# Reading mutations in a minibinder for MraZ

The target was the bacterial transcriptional regulator MraZ.

Target sequence: MGGYLGSYLYQVDEKGRITLPAAFRRDSETQSFVLIQAQPDALTLYPDDTWEEVQERLRSLVRTAPRSRHRMLGLTANAVEVIPDKQGRILIPDRLRAAAGIRDEAQVVGAIDKIEIWDPESFSRLVDETGDDFGDRLAGIFA

Starting minibinder sequence: SSEEEEEKEETLAFAEKIMREKLEDEEMIDKLLAVGRGNPKALDQLLFNVVVDLRPGNVPEFNLFAASLIRSAAQ

Co-folded model of the target and the binder:
Amino acid sequence: MGGYLGSYLYQVDEKGRITLPAAFRRDSETQSFVLIQAQPDALTLYPDDTWEEVQERLRSLVRTAPRSRHRMLGLTANAVEVIPDKQGRILIPDRLRAAAGIRDEAQVVGAIDKIEIWDPESFSRLVDETGDDFGDRLAGIFA
Amino acid sequence: SSEEEEEKEETLAFAEKIMREKLEDEEMIDKLLAVGRGNPKALDQLLFNVVVDLRPGNVPEFNLFAASLIRSAAQ
């Protein structure tokens, strides 16, 4: 698949699982992701190829700014490998879901080379009712 | 501790340098730095996004992250 696109609203089940949309699943083999919290109100699923790029950038930071190493360790120590089950569901560890403010619903959003999982209210506020003017609204927030 | 404060300031300076090189919105940069200074978790997230996602073709995505971080700090 060339990129992840679209936005889907799913319930979080009793075990903390959510559906990964069929459009985001590859047909040919077991697919894995790295799940990390890189934003206050969202989790990010990195597929293997994007995660390799992320790791290279992080390694470069650790070599050039060693005093920042413990901050990177804090983020990566909470990262988990996630593999969709046979029904295409992923398990979100409770601590990550709570940290991102995700309760009983999650917005699963394609972000081209990665997938984001949002608290729906937080996502709606950033996108707003007009959706197609998102960049203009973002600029207005900073004005 | 003095070492923790020095590390924090070096992280902020590193992030600031990259953001001012690649972004034009000075007010947003100032807000992001202020948020990172006041919240260790926010600083971790800022550093990650600056290092991993801030590229010429990705500025709109970085701006979405920035809005989220600033809004979360205002809560």

Every structure and binding effect here was computed by a structure prediction model, so each is a plausible guess rather than a measurement.

## 1. N63->F + A66->M

Variant N63->F + A66->M was predicted to lower affinity sharply, and the starting design stayed. Neither position, both in binder helix 4, held a steady target contact before or after. Yet the pose shifted: binder D44 slipped off target L75 and binder Q45 off target A38, while helix 1 gained contacts. The direct contacts did not explain why the binder moved.

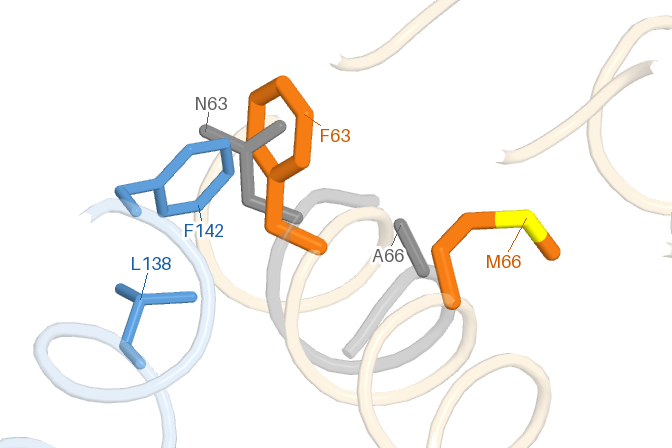
N63->F + A66->M near target L138 and F142, with the old binder laid onto the new pose, old side chains gray, new ones orange and target residues blue. In every panel, a dashed line is a polar contact in that particular model; a bond that most other predictions lack is treated as absent in the text.

## 2. P60->A

For the P60->A variant, the predicted strength of binding persisted. The proline in binder helix 4 had no steady partner, whereas alanine rested against target R137. That added contact brought no evident benefit, and the mutation was not kept.

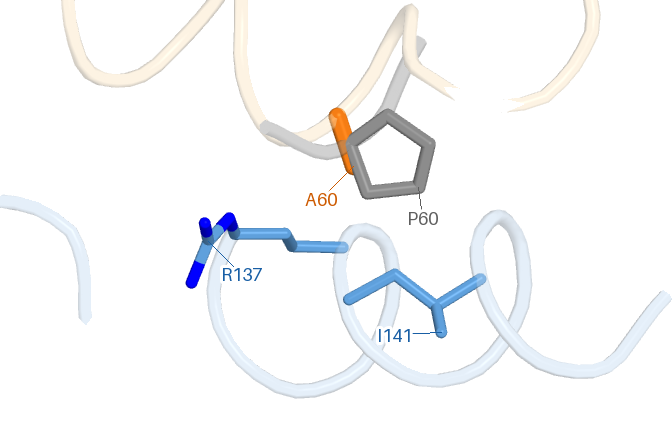
P60->A beside target R137 and I141.

## 3. K41->A

With K41->A, the computed binding call was essentially unchanged from the best design so far. Alanine removed a hydrogen bond from binder helix 3 to target Q37, which suggested that the bond contributed little. Lysine stayed.

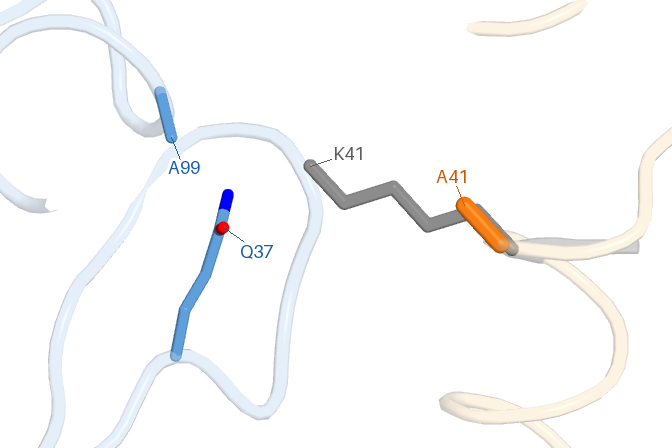
K41->A with target Q37 and A99.

## 4. D25->N + N49->L

The prediction marked D25->N + N49->L as strongly affinity-lowering, and both mutations were dropped. Binder loop position 25 had no steady target contact in either form. In helix 3, binder N49 had hydrogen-bonded to the backbone of target A38, which a leucine side chain cannot do. The pose shifted, and nearby packing against target R71 and L75 was lost. The missing bond was the likelier cause, although the pair did not isolate it.

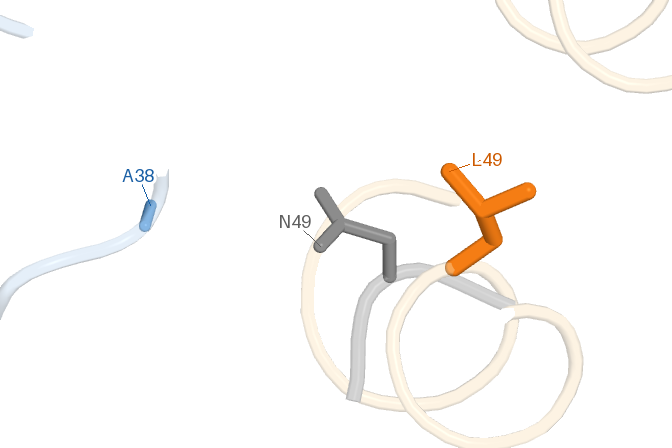
N49->L next to target A38.

## 5. A42->Y + R55->E

For A42->Y + R55->E, the modelled strength of binding grew, and this became the best design so far. Both positions lay in binder helix 3. Tyrosine reached target P40, where alanine had made no steady contact. Binder R55 had lain against the like-charged target R57, while glutamate had no steady partner, and binder P56 now settled against that arginine. Covering a proline with an aromatic ring and relieving repulsion could each have helped.

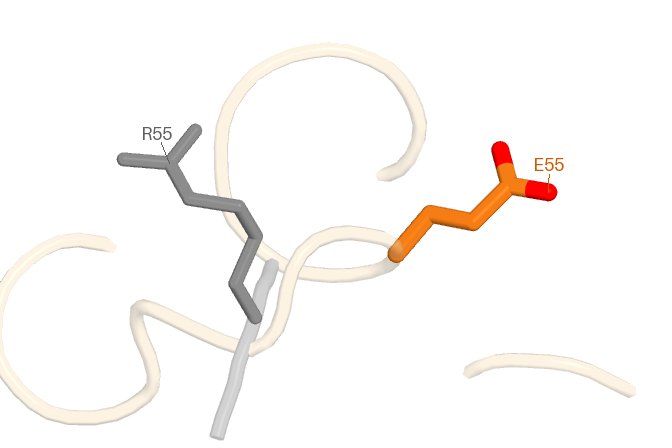
R55->E, with the old binder laid onto the new pose and no target residue near enough to draw.

## 6. F14->V + S68->Y

With F14->V + S68->Y, predicted binding weakened relative to the best design so far. In helix 1, binder F14 had covered target L61 and A65, which the smaller valine only grazed. In helix 4, tyrosine turned the serine's glancing contacts into packing against target P40, W118 and L126. The loss of hydrophobic cover may have outweighed that gain, or the tyrosine may have been too bulky. Neither mutation was kept.

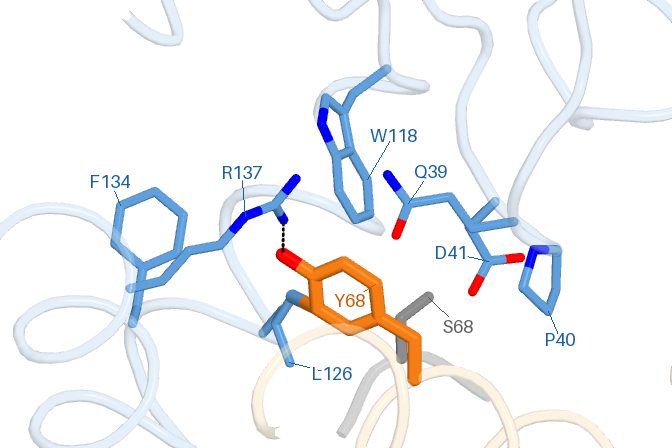
S68->Y among target residues including P40, W118 and L126.

## 7. Q45->F

Variant Q45->F was predicted to enhance affinity and was carried forward. The glutamine in binder helix 3 had lain along target A38, Q39 and P40. Phenylalanine kept those partners and added target Q37 and L75, while binder P40 gained a backbone hydrogen bond to target R71. As a lone mutation it could take the credit, probably because a broad, nonpolar ring covered the target loop and neighbouring leucine better than an amide did.

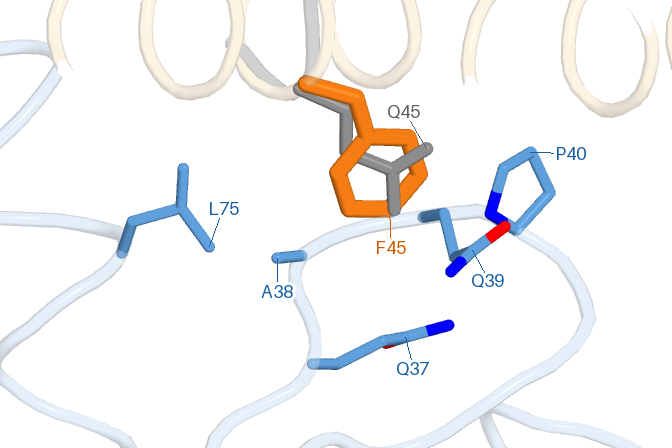
Q45->F with target Q37, A38, Q39, P40 and L75.

## 8. F45->D + N49->F

For F45->D + N49->F, the expected strength of binding shrank drastically, and the variant was discarded. The binder could not be placed reliably, so no new contacts could be read. The pair replaced the ring covering target Q37 through P40 with a charge, and removed the amide that bonded to the backbone of target A38. Either loss could have undermined docking.

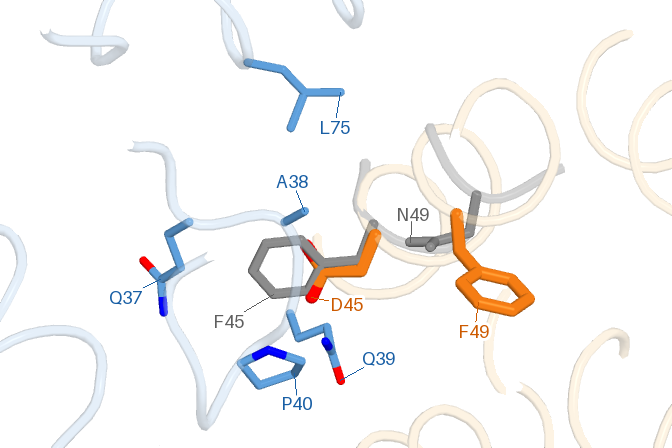
F45->D + N49->F with target Q37, A38, Q39, P40 and L75.

## 9. E3->D

Mutation E3->D left the computed binding call about the same and was not retained. This position near the start of binder helix 1 had no steady target contact with either acid, so shortening the side chain presumably disturbed little.

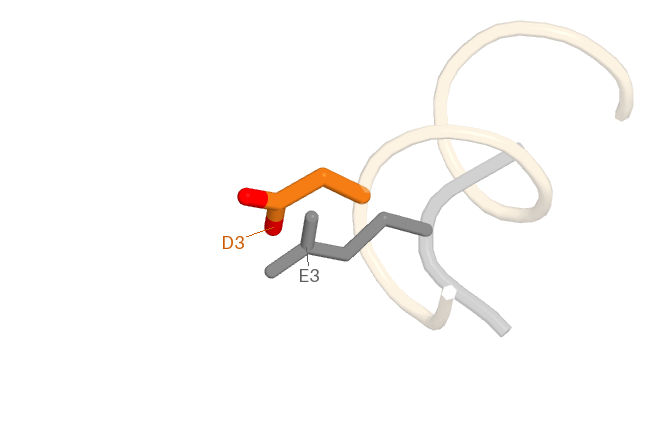
E3->D, with no target residue near enough to draw.

## 10. D44->Y + V52->I

The prediction classed D44->Y + V52->I as strongly affinity-lowering, and neither helix 3 mutation was kept. Tyrosine still lay against target R71 and L75 but lost the aspartate's salt bridge to that arginine, which also lost its hydrogen bond to the backbone of binder P40. Isoleucine kept target V54, added L58 and made a backbone hydrogen bond to R57. Crowding by the tyrosine was one possible cause, though the two effects were not separated.

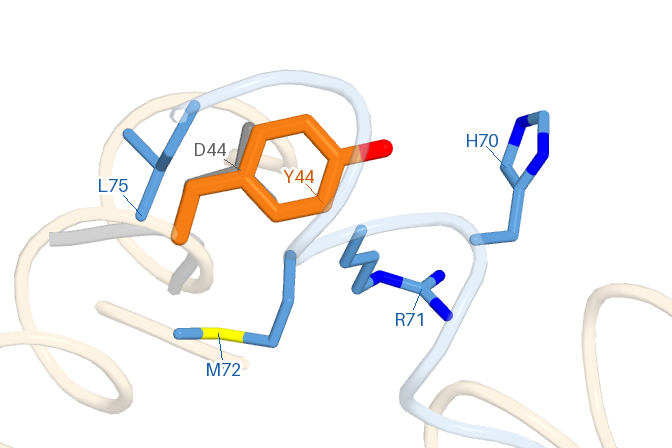
D44->Y beside target H70, R71, M72 and L75.

## 11. D44->G

For the D44->G variant, the predicted strength of binding held steady. Glycine gave up the salt bridge and only brushed target R71 and L75. The bridge therefore appeared dispensable, which pointed to added bulk or the accompanying isoleucine as the trouble in the previous variant. Aspartate stayed.

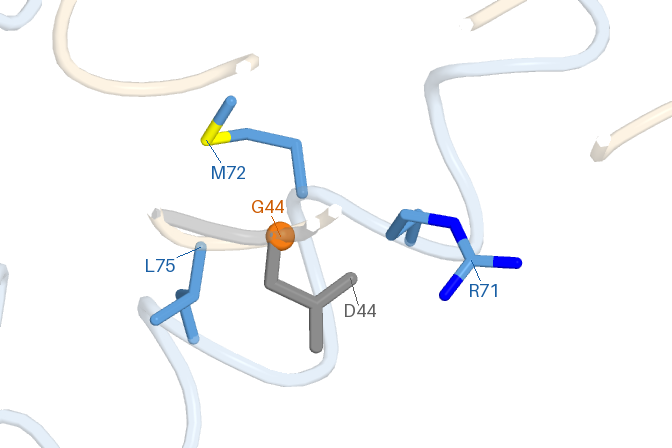
D44->G beside target R71, M72 and L75.

## 12. F14->S + P60->E

With F14->S + P60->E, binding was computed to be weaker than in the best design so far, and the pair was dropped. Binder F14 had rested on target L61, T64 and A65, whereas serine scarcely reached A65. Binder position 60 exchanged target I141 for F134. Both variants that shrank binder F14 had now lost ground, suggesting that this patch preferred a large nonpolar group, although each carried another mutation.

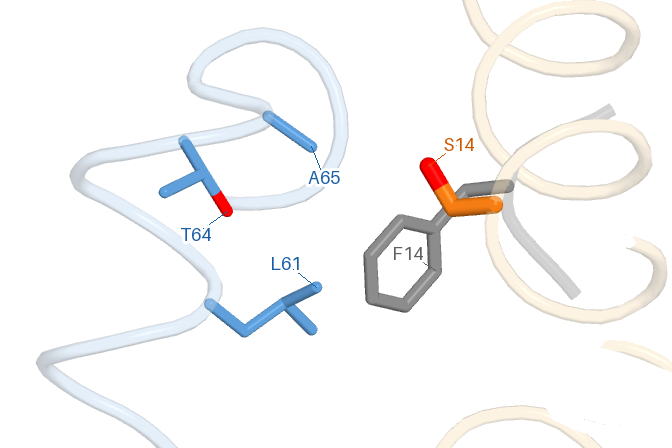
F14->S with target L61, T64 and A65.

## 13. F45->Y + P56->Q

Variant F45->Y + P56->Q was predicted to preserve affinity and was not adopted. Tyrosine retained the phenylalanine's partners and added a hydrogen bond to target Q37. Glutamine in the binder loop leaned on target R57 as proline had. The ring seemed to be what mattered at binder position 45, with no evident reward for the extra bond.

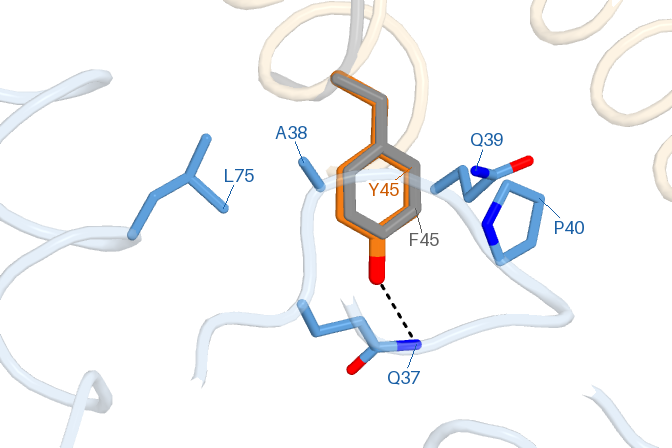
F45->Y with target Q37, A38, Q39, P40 and L75.

## 14. E6->F + F48->I

For E6->F + F48->I, the modelled strength of binding fell steeply, and both mutations were discarded. From helix 3, binder F48 had filled a pocket lined by target A38, Y46, V54, L58, M72 and L75. Isoleucine reached only A38 and L75 of that lining. In helix 1, phenylalanine stayed against target R67 but lost the glutamate's salt bridge. An underfilled hydrophobic pocket was the more persuasive explanation, though the lost charge may have contributed.

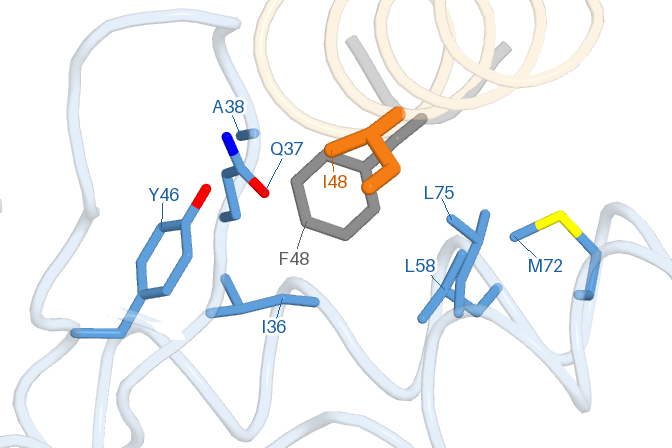
F48->I among target residues including A38, Y46, L58, M72 and L75.

## 15. E7->Q + P56->Y

With E7->Q + P56->Y, the predicted binding call was about level with the best design so far, which stayed. Glutamine in binder helix 1 still touched target R67 but lost the salt bridge and packing with target R71. Tyrosine took over the proline's contact with target R57. Both positions appeared tolerant, unless their effects cancelled.

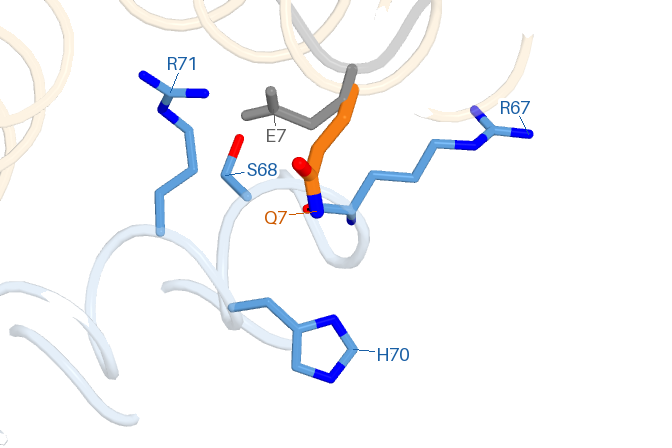
E7->Q near target R67, S68, H70 and R71.

## 16. V50->T + R71->L

The prediction marked V50->T + R71->L as affinity-enhancing, and both mutations were carried forward. Binder position 50 in helix 3 had no steady target contact either way. In helix 4, binder R71 had formed a salt bridge with target E129. Leucine gave up the bridge, stayed against that glutamate and also reached target L126. Leucine against leucine may have been worth more than the ion pair, but an indirect effect of the threonine could not be excluded.

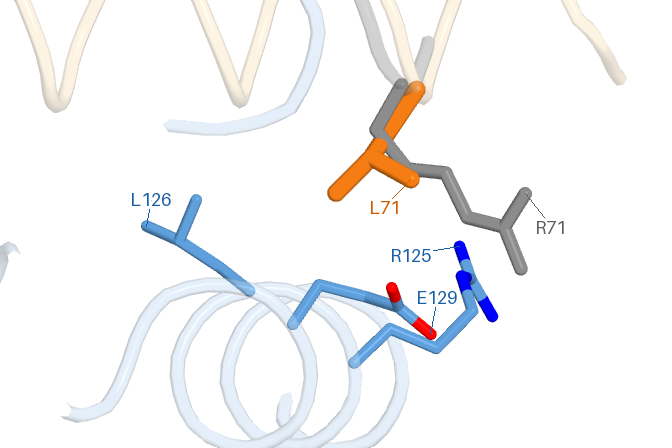
Binder R71->L beside target R125, L126 and E129.

## 17. E10->F + N49->L

For E10->F + N49->L, the expected strength of binding shrank greatly, and the pair was rejected. Phenylalanine in binder helix 1 remained against target A65 and R67 without the salt bridge to the arginine. Leucine lost the hydrogen bond to the backbone of target A38 and hardly touched that residue. N49->L had now fared badly with two different partners, strengthening the inference that this bond mattered.

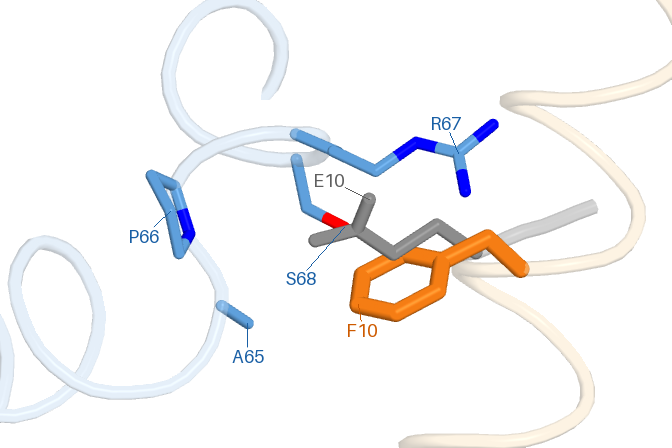
E10->F with target A65, P66, R67 and S68.

## 18. P60->A + A67->K

Mutations P60->A + A67->K left computed binding essentially unchanged and were not kept. In binder helix 4, position 60 moved from target R137 to D136. Lysine, replacing an alanine that had only skimmed the target, lay against target T130 and formed a salt bridge with D133. The new ion pair may have done little more than repay the cost of shedding water.

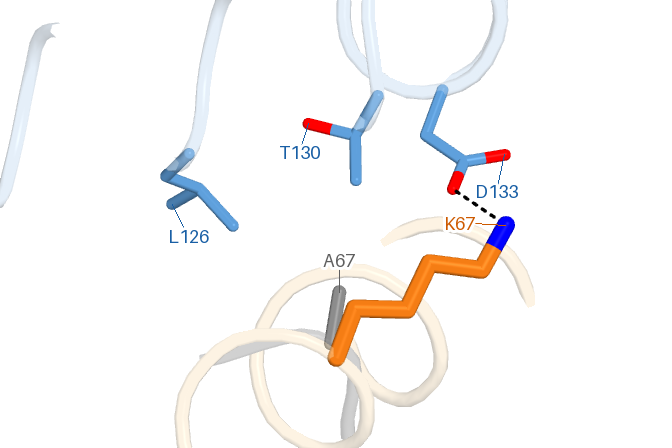
A67->K near target L126, T130 and D133.

## 19. D44->E + L47->M

Variant D44->E + L47->M was predicted to lower affinity, and both helix 3 mutations were dropped. Glutamate stayed against target R71 and L75 but lost the salt bridge despite keeping the charge. Methionine met the same target L61, R71 and M72 as leucine had. Since glycine had been tolerated at binder position 44, the lost bridge alone was an unlikely cause. A poorer fit of either longer side chain was more plausible.

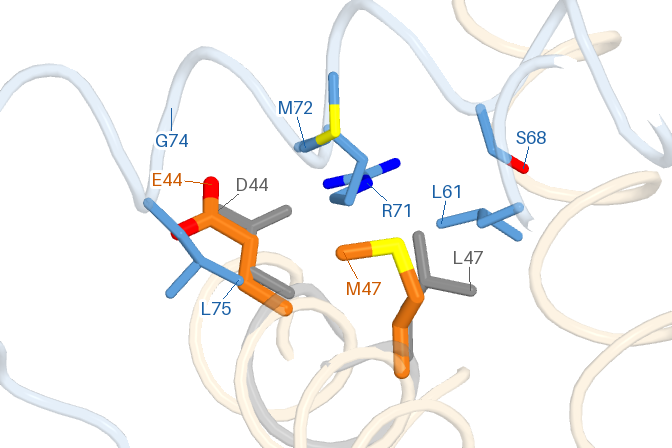
D44->E + L47->M among target residues including L61, R71, M72 and L75.

## What the predictions favored for MraZ

The best design overall carried A42->Y + Q45->F + V50->T + R55->E + R71->L. It was predicted to bind far better than the start, with a confidently modelled interface.

Final sequence: SSEEEEEKEETLAFAEKIMREKLEDEEMIDKLLAVGRGNPKYLDFLLFNTVVDLEPGNVPEFNLFAASLILSAAQ

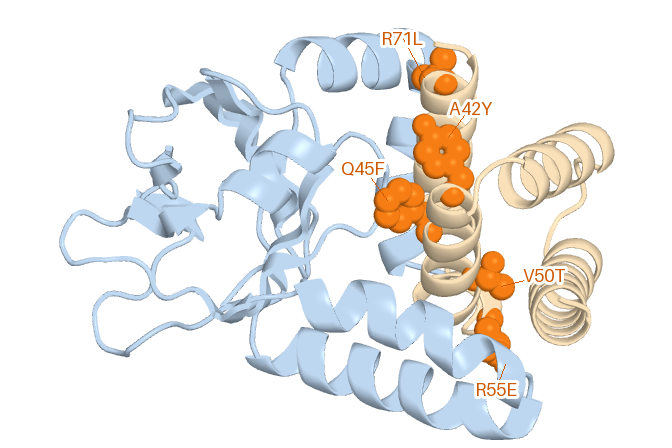
The whole final complex, with the target pale blue, the binder pale orange and side chains that differ from the start as orange spheres.

The predictions favored an interface centred on binder helix 3. Position 45 did well with an aromatic ring over target Q37 through P40 and L75, the only gain traced to a single mutation. Paired mutations supported keeping binder F48 in the hydrophobic pocket and binder N49 bonded to the backbone of target A38, and more tentatively binder L47 against target L61 and M72.

Around that core, the predictions favored a large nonpolar residue at binder position 14, over target L61 and A65. The favorable pairs placed binder Y42 on target P40, removed the positive charge at binder position 55 beside target R57, and set binder L71 against target L126, though none of these was tested alone.

The changes to avoid, all inferred from pairs, were shrinking binder F14 or F48, replacing N49 with a hydrophobic residue, putting an acid at position 45, and enlarging position 44. Bulky residues at binder positions 63 and 66 also fared badly together, despite making no steady target contact. Several salt bridges and side-chain hydrogen bonds came and went with little predicted effect, so MraZ appeared chiefly to reward well-fitted nonpolar packing around an asparagine anchored to its backbone.